Client: The target is a bacterial HTH arsR-type domain-containing protein: MLAKKRRKIKKQQKTPKQMEHHLKGVANHRRIEILFIVAENDGVTLDSICEIMNGNIKTISEHTKKLVQSGLINKARKGRGVAHSLSPYGKRFLKFIKYF

The starting design is an 87-residue minibinder: SEEAVEALKEFLEEALKDDNFEAIGEFLVMIRKSPEALKMFQKIMKKLMKKLPEEQKKRLRKIFRKGLKEAREDEKEFRKVLKELIQ

Here is the predicted structure of the unmutated complex.
């Protein structure tokens, strides 16, 4: 799957290493990584996404904004933070990636 | 794989049903460096466009032209697919 807790995909047969190779074959894999993190961590904040990816907050914020703008990720205010979740479009996109 | 083709078809059909052209544009951005994904997208999109109202075709072509304008010169398959879909 991704970082340390890479898999958890019920029906798909890809191992974490196979998924990493697959993501390298699809362009803009940083945005795809964010989609997987949100799928596995419903309600995740931007700070947590950055921590999981061990990445630059400015760059990850820009990718996340594009995913929200396109409707693949929904965001909602939860207390002081902003929670991210997959939209139906984001779920369908990840289904495509998992089988591609 | 057949599962990937069906998943992509379902994604595109739902986006078109909802007039969500932004989702289609973001999908293109995410696959733009994969010739295999681009060819699959092109094949499915050509079939879908044949049955679309002219207004939706015009909006799709606008998305494709925007992608072509922003494409780098070395993104040859991306540019080729968009050019063919615009026509």
């Amino acid at each position: 799957m991704l970082a340390k807790k890479r898999r958890k995909i019920k029906k798909q047969q890809k191992t974490p290493k196979q998924m990493e190779h697959h993501l390298k074959g699809v362009a803009n894999h940083r945005r795809i990584e964010i989609l997987f993190i949100v799928a596995e961590n419903d309600g995740v904040t931007l700070d947590s996404i950055c921590e999981i990816m061990n990445g630059n907050i400015k760059t990850i914020s820009e990718h996340t904004k594009k995913l929200v703008q396109s409707g693949l990720i929904n965001k909602a205010r939860k207390g002081r933070g902003v929670a991210h979740s997959l939209s139906p479009y984001g779920k369908r996109f990840l289904k495509f990636i998992k089988y591609f | 794989s057949e599962e990937a083709v069906e998943a992509l078809k379902e994604f595109l059909e739902e986006a078109l049903k909802d007039d969500n052209f932004e989702a289609i544009g973001e999908f293109l951005v995410m696959i733009r460096k994969s010739p295999e994904a681009l060819k699959m997208f092109q094949k499915i999109m050509k079939k879908l466009m044949k049955k679309l109202p002219e207004e939706q075709k015009k909006r799709l072509r606008k998305i494709f032209r925007k992608g072509l304008k922003e494409a780098r010169e070395d993104e040859k398959e991306f540019r080729k697919v968009l050019k063919e879909l615009i026509q």

Where do they meet?

Consultant: Binder helix 1 lies along target Y89, R92, K95, F96 and Y99. Helix 2 reaches target R31, S70 and F93, and helix 3 rests against target F100. Nothing here has been made or tested; structures and binding effects alike are predictions.

Client: Would F27L be expected to raise or lower binding?

Consultant: Neither, most likely. In binder helix 2, leucine meets target F93 and F96 just as phenylalanine does, suggesting the ring is dispensable. We keep the starting design.

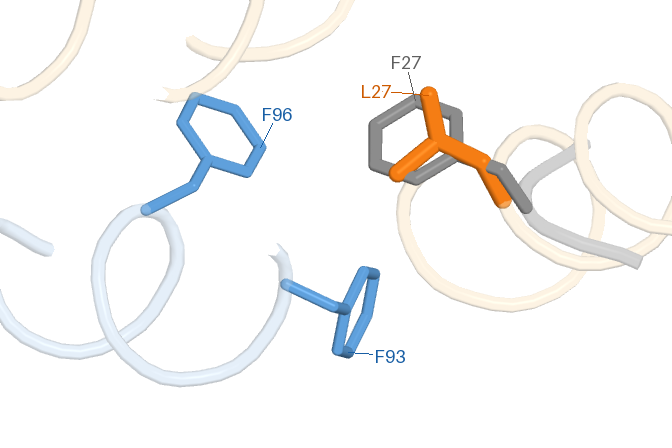
Binder F27L beside target F93 and F96, with the old side chain gray, the new one orange and target residues blue. Only one of the repeated predictions is pictured each time, with dashes for its possible hydrogen bonds; the text follows the consensus of the predictions, so the two can differ.

Client: What happens to binding if we go with A4Y?

Consultant: It is predicted to weaken. Binder A4, in helix 1, nestles against target F96, Y99 and F100. The mutant has no reliable placement, perhaps because tyrosine needs too much room.

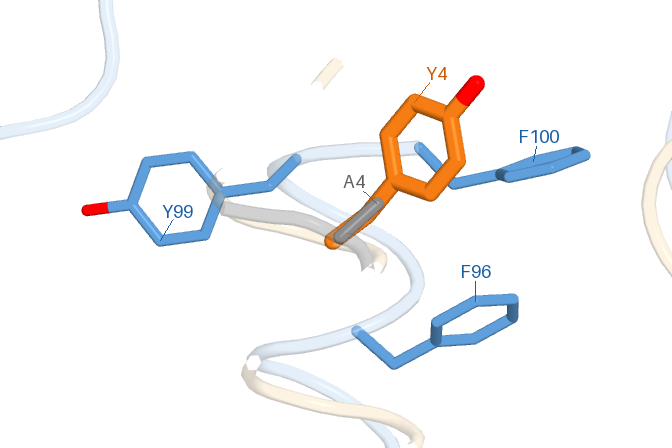
A4Y laid onto the earlier design's pose, near target F96, Y99 and F100.

Client: Does E14D+K33R bind less well than the best design so far?

Consultant: No, about as well, by prediction. In binder helix 1, the shorter D14 preserves the salt bridge to target R92 and contact with Y89. Binder loop residue 33 still touches target A27. Both replacements conserve charge, and neither is kept.

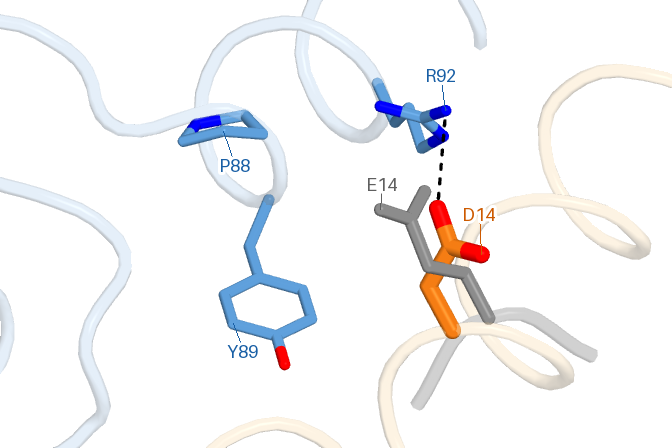
E14D with target P88, Y89 and R92.

Client: Would A15E+E36L count as affinity-maturing?

Consultant: No, predicted affinity erodes. Binder A15 in helix 1 only grazes target Y89, while E36 in helix 3 leans on target F100. The mutant's position is uncertain, and either replacement could be responsible.

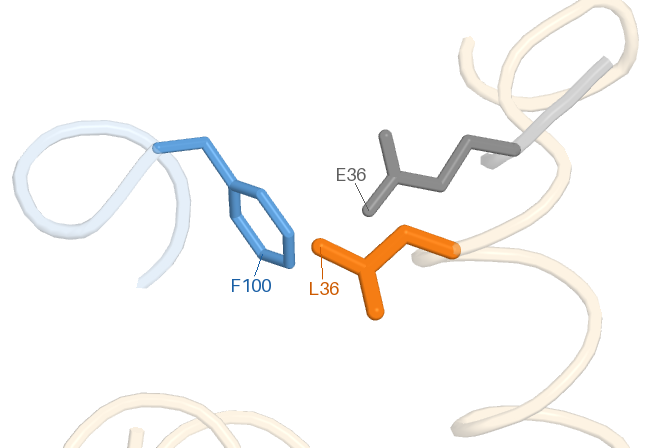
E36L with target F100.

Client: Is N20W+S34N predicted to strengthen or weaken binding?

Consultant: To weaken it. Both are binder loop positions: N20 lies against target Y89, and S34 skims target G25, V26 and F100. Larger side chains might crowd these spots, but no dependable arrangement emerges to show it.

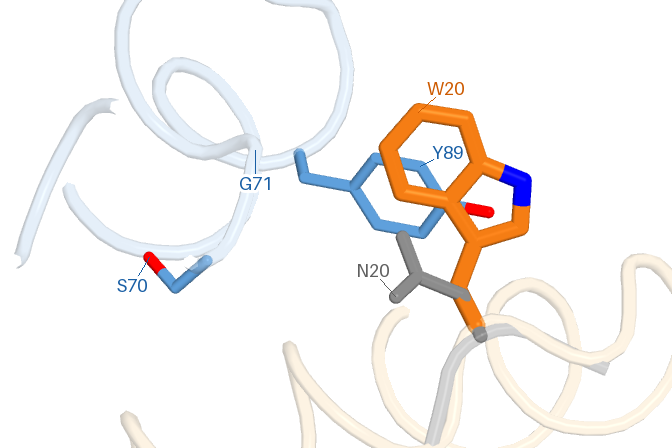
N20W laid onto the earlier design's pose, near target S70, G71 and Y89.

Client: Should L8Q+A37L raise or lower binding?

Consultant: Lower it, most likely. Binder L8 in helix 1 contacts target F96, and A37 in helix 3 contacts target F100. The mutant cannot be placed with confidence. Added polarity at the first spot or bulk at the second could explain that.

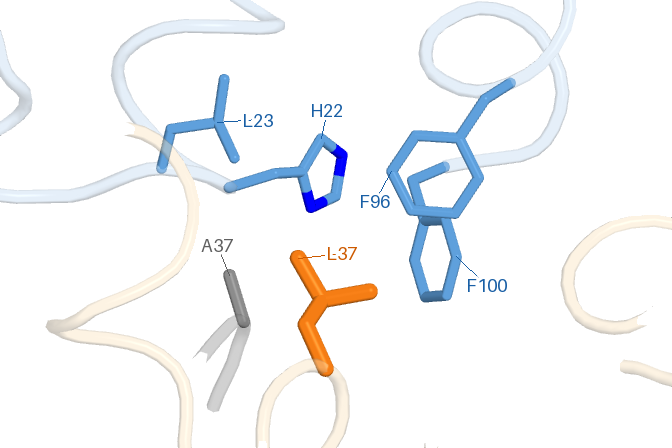
A37L with target H22, L23, F96 and F100.

Client: What happens with E36D?

Consultant: Predicted binding hardly moves. The shorter acid still reaches target F100. Elsewhere, binder E14 trades its salt bridge to target R92 for a backbone hydrogen bond with Y89. The starting design stays.

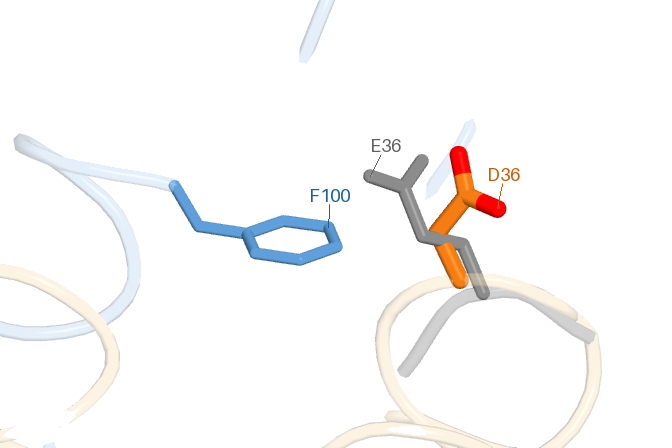
E36D with target F100.

Client: Does E36F bind less well than the best design so far?

Consultant: Yes, in the prediction. A ring might seem a natural partner for target F100, yet the mutant finds no convincing fit. Since aspartate is tolerated, this position may prefer something polar and less bulky.

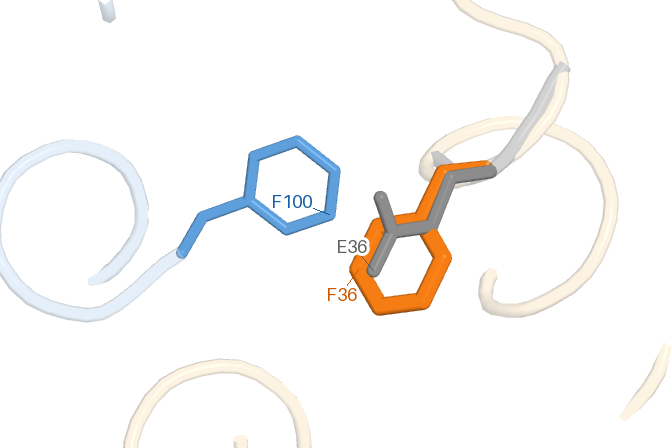
E36F laid onto the earlier design's pose, near target F100.

Client: Would M30L+R72P mature affinity?

Consultant: Yes, the predicted gain is large, making this the best design so far. Binder M30, in helix 2, touches target L35, L67 and F93 and shares a backbone hydrogen bond with A27. L30 instead sits against target R31 and F93. Binder F11 also gains target F93 and A15 gains Y89, while E14 again swaps its salt bridge for the backbone bond.

Compact leucine may let the helices seat better. Binder loop position 72 has no lasting target contact either way, but proline could stiffen the loop, so the credit cannot be divided.

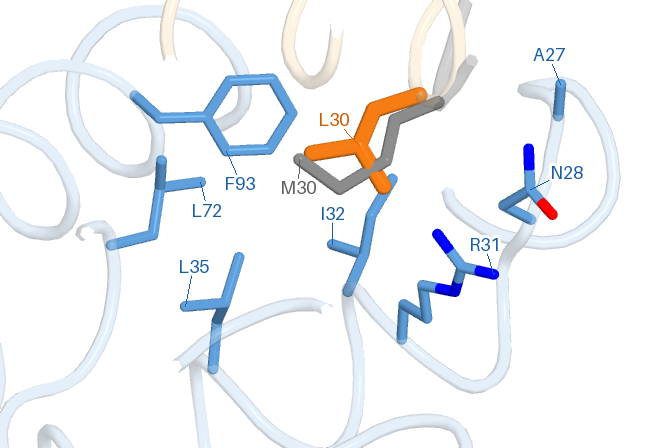
M30L with target A27, N28, R31, I32, L35, L72 and F93.

Client: Is E22L+L30F predicted to strengthen or weaken binding?

Consultant: To weaken it greatly. In binder helix 2, L22 makes fuller contact with target S70 than glutamate does, and F30 keeps target F93 but exchanges R31 for I32. Binder A23, K33 and A37 lose contact with target Y89, A27 and F96, respectively. The ring may push the surfaces apart, though E22L could contribute.

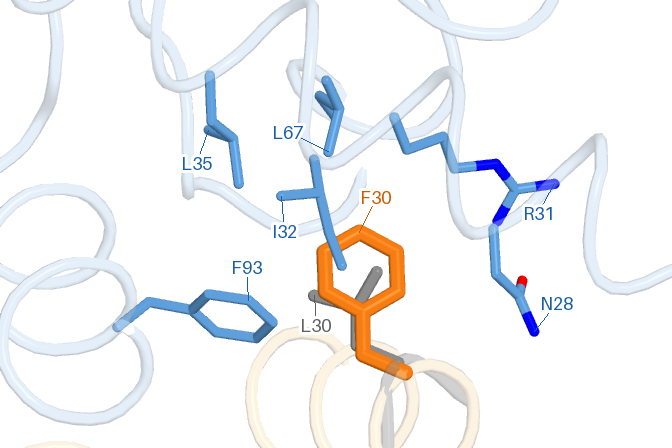
L30F with the old binder laid onto the new pose, near target N28, R31, I32, L35, L67 and F93.

Client: Would you expect F27M+S34I to raise or lower binding?

Consultant: Raise it, most likely, and we carry both forward. Binder M27 retains target F93 and F96. Where serine only brushes the target, I34 presses against its I97 and F100, although binder A4 loses target F96 and F100. Covering that greasy patch with isoleucine is a plausible benefit, but neither replacement is seen alone.

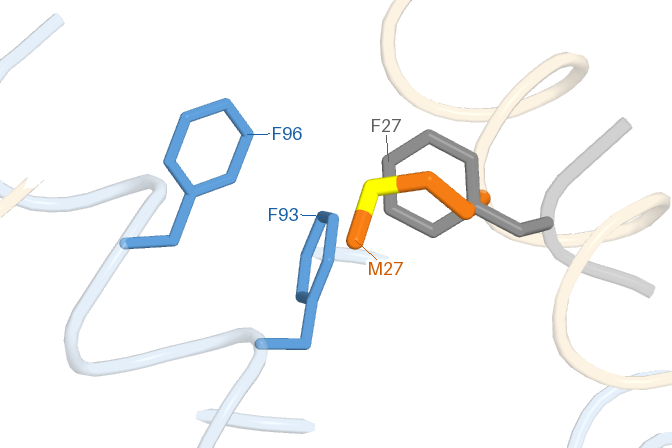
F27M with target F93 and F96.

Client: What happens if we go with E26M?

Consultant: Predicted binding improves, so this becomes the best design so far. Binder E26, in helix 2, forms a salt bridge with target R31 and touches L67 and S70. Methionine gives up the bridge, keeps the other contacts and adds target K66 and L72. A flexible nonpolar chain between those leucines seems worth more than the charge pair.

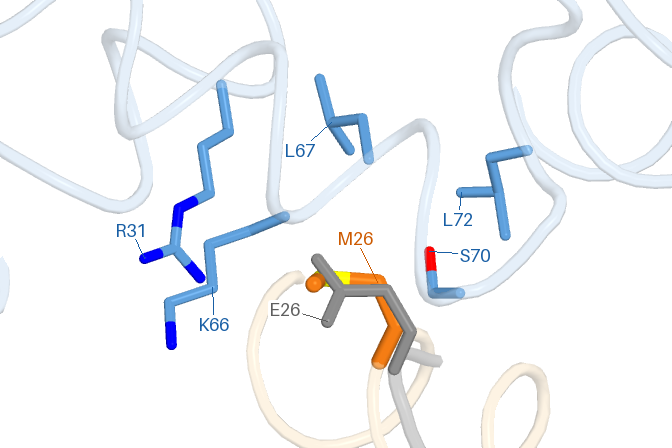
E26M with target R31, K66, L67, S70 and L72.

Client: Does R32S bind less well than that?

Consultant: No, it is predicted to bind about as well. In binder helix 2, arginine scarcely meets target N28, whereas serine hydrogen-bonds to it. Binder P72 and D74 also pick up target K24 and H21. These additions bring no clear benefit, so we keep R32.

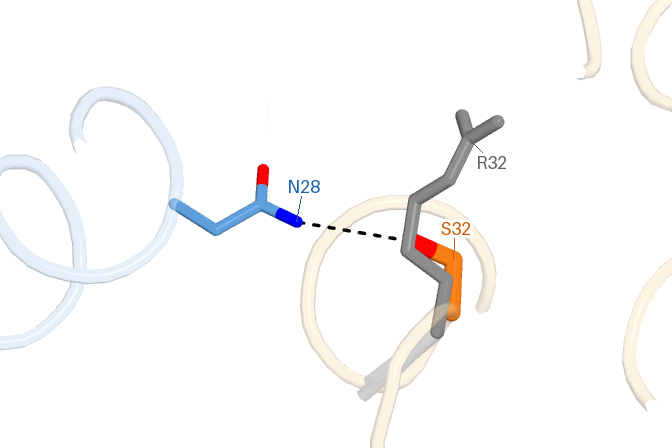
R32S with target N28.

Client: Would F11V+A37L be an affinity-maturing change?

Consultant: No, predicted affinity drops sharply. Binder F11, in helix 1, spans target L72, Y89, R92 and F93; valine reaches only Y89 and R92. Binder L37 touches target F96 and F100, as alanine does. Losing the ring probably leaves a hollow, but A37L also appears in an earlier mutant with weaker predicted binding and may share the blame.

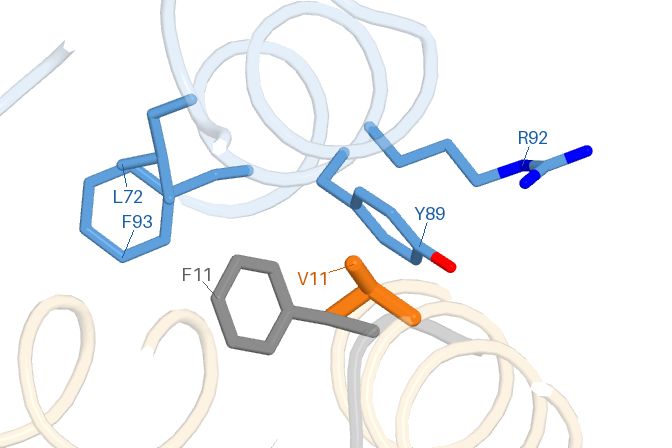
F11V with target L72, Y89, R92 and F93.

Client: Is V29H+E73S predicted to strengthen or weaken binding?

Consultant: Neither, so it is not kept. In binder helix 2, V29 makes a backbone hydrogen bond with target N28; histidine instead touches and hydrogen-bonds to target R31. Binder loop position 73 stays without a persistent contact. Binder K33 loses its hold on target H21, so gains and losses may cancel.

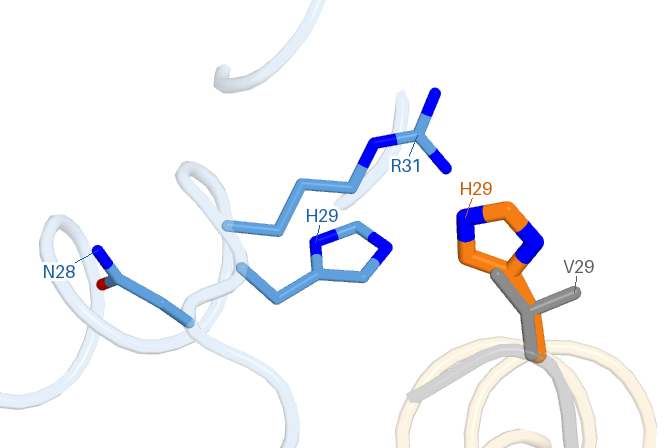
V29H with target N28, H29 and R31.

Client: Should M26R+K33T raise or lower binding?

Consultant: The prediction is much lower. Binder M26 lies among target K66, L67, S70 and L72, while K33 hydrogen-bonds to target H21 and touches G25. The mutant has no trustworthy placement. Arginine might be repelled by target R31 and K66, and threonine may be too short for H21, but their effects cannot be separated.

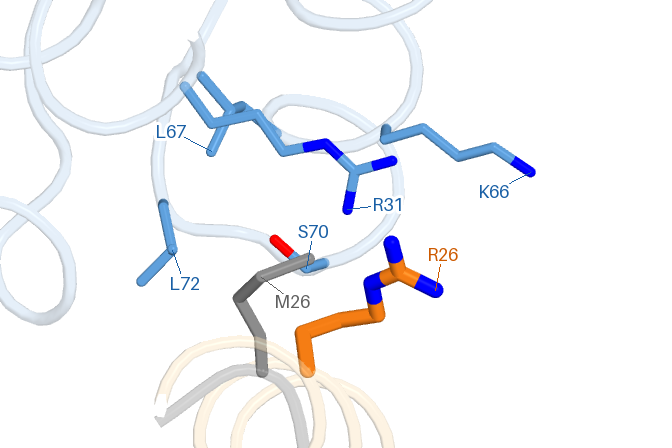
M26R with target R31, K66, L67, S70 and L72.

Client: Which design comes out best overall?

Consultant: The one with E26M+F27M+M30L+S34I+R72P. It has a confidently modelled interface and far better predicted binding than the start.

Its sequence is: SEEAVEALKEFLEEALKDDNFEAIGMMLVLIRKIPEALKMFQKIMKKLMKKLPEEQKKRLRKIFRKGLKEAPEDEKEFRKVLKELIQ

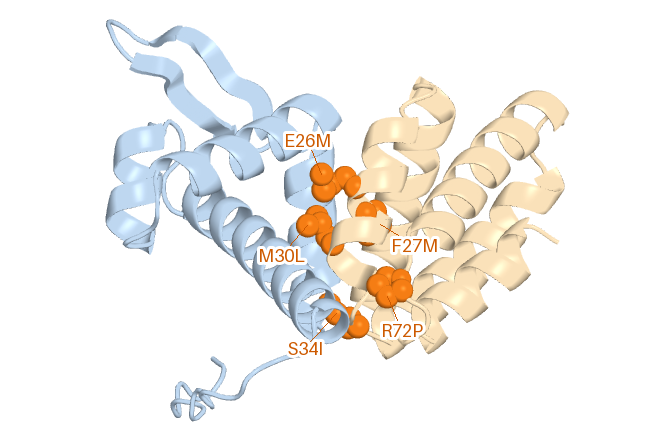
The whole final complex, with the target pale blue, the binder pale orange and side chains that differ from the start as orange spheres.

Client: So what does this target want from a binder?

Consultant: The predictions favor closely fitted nonpolar side chains over its Y89, F93, F96 and F100 and the neighboring leucines. On the binder, that means an aromatic ring at 11, leucine at 8 and 30, methionine at 26 and isoleucine at 34, while 27 accepts several hydrophobic shapes. Of these, only the gain at 26 is isolated.

They also favor a small residue at binder 4 and probably 37, an acid at 36, and a long basic chain at 33. Avoid large rings at 4 and 36 and, more tentatively, a ring at 30, a smaller residue at 11 or a positive charge at 26. Extra hydrogen bonds around target N28 and R31 bring no clear predicted gain.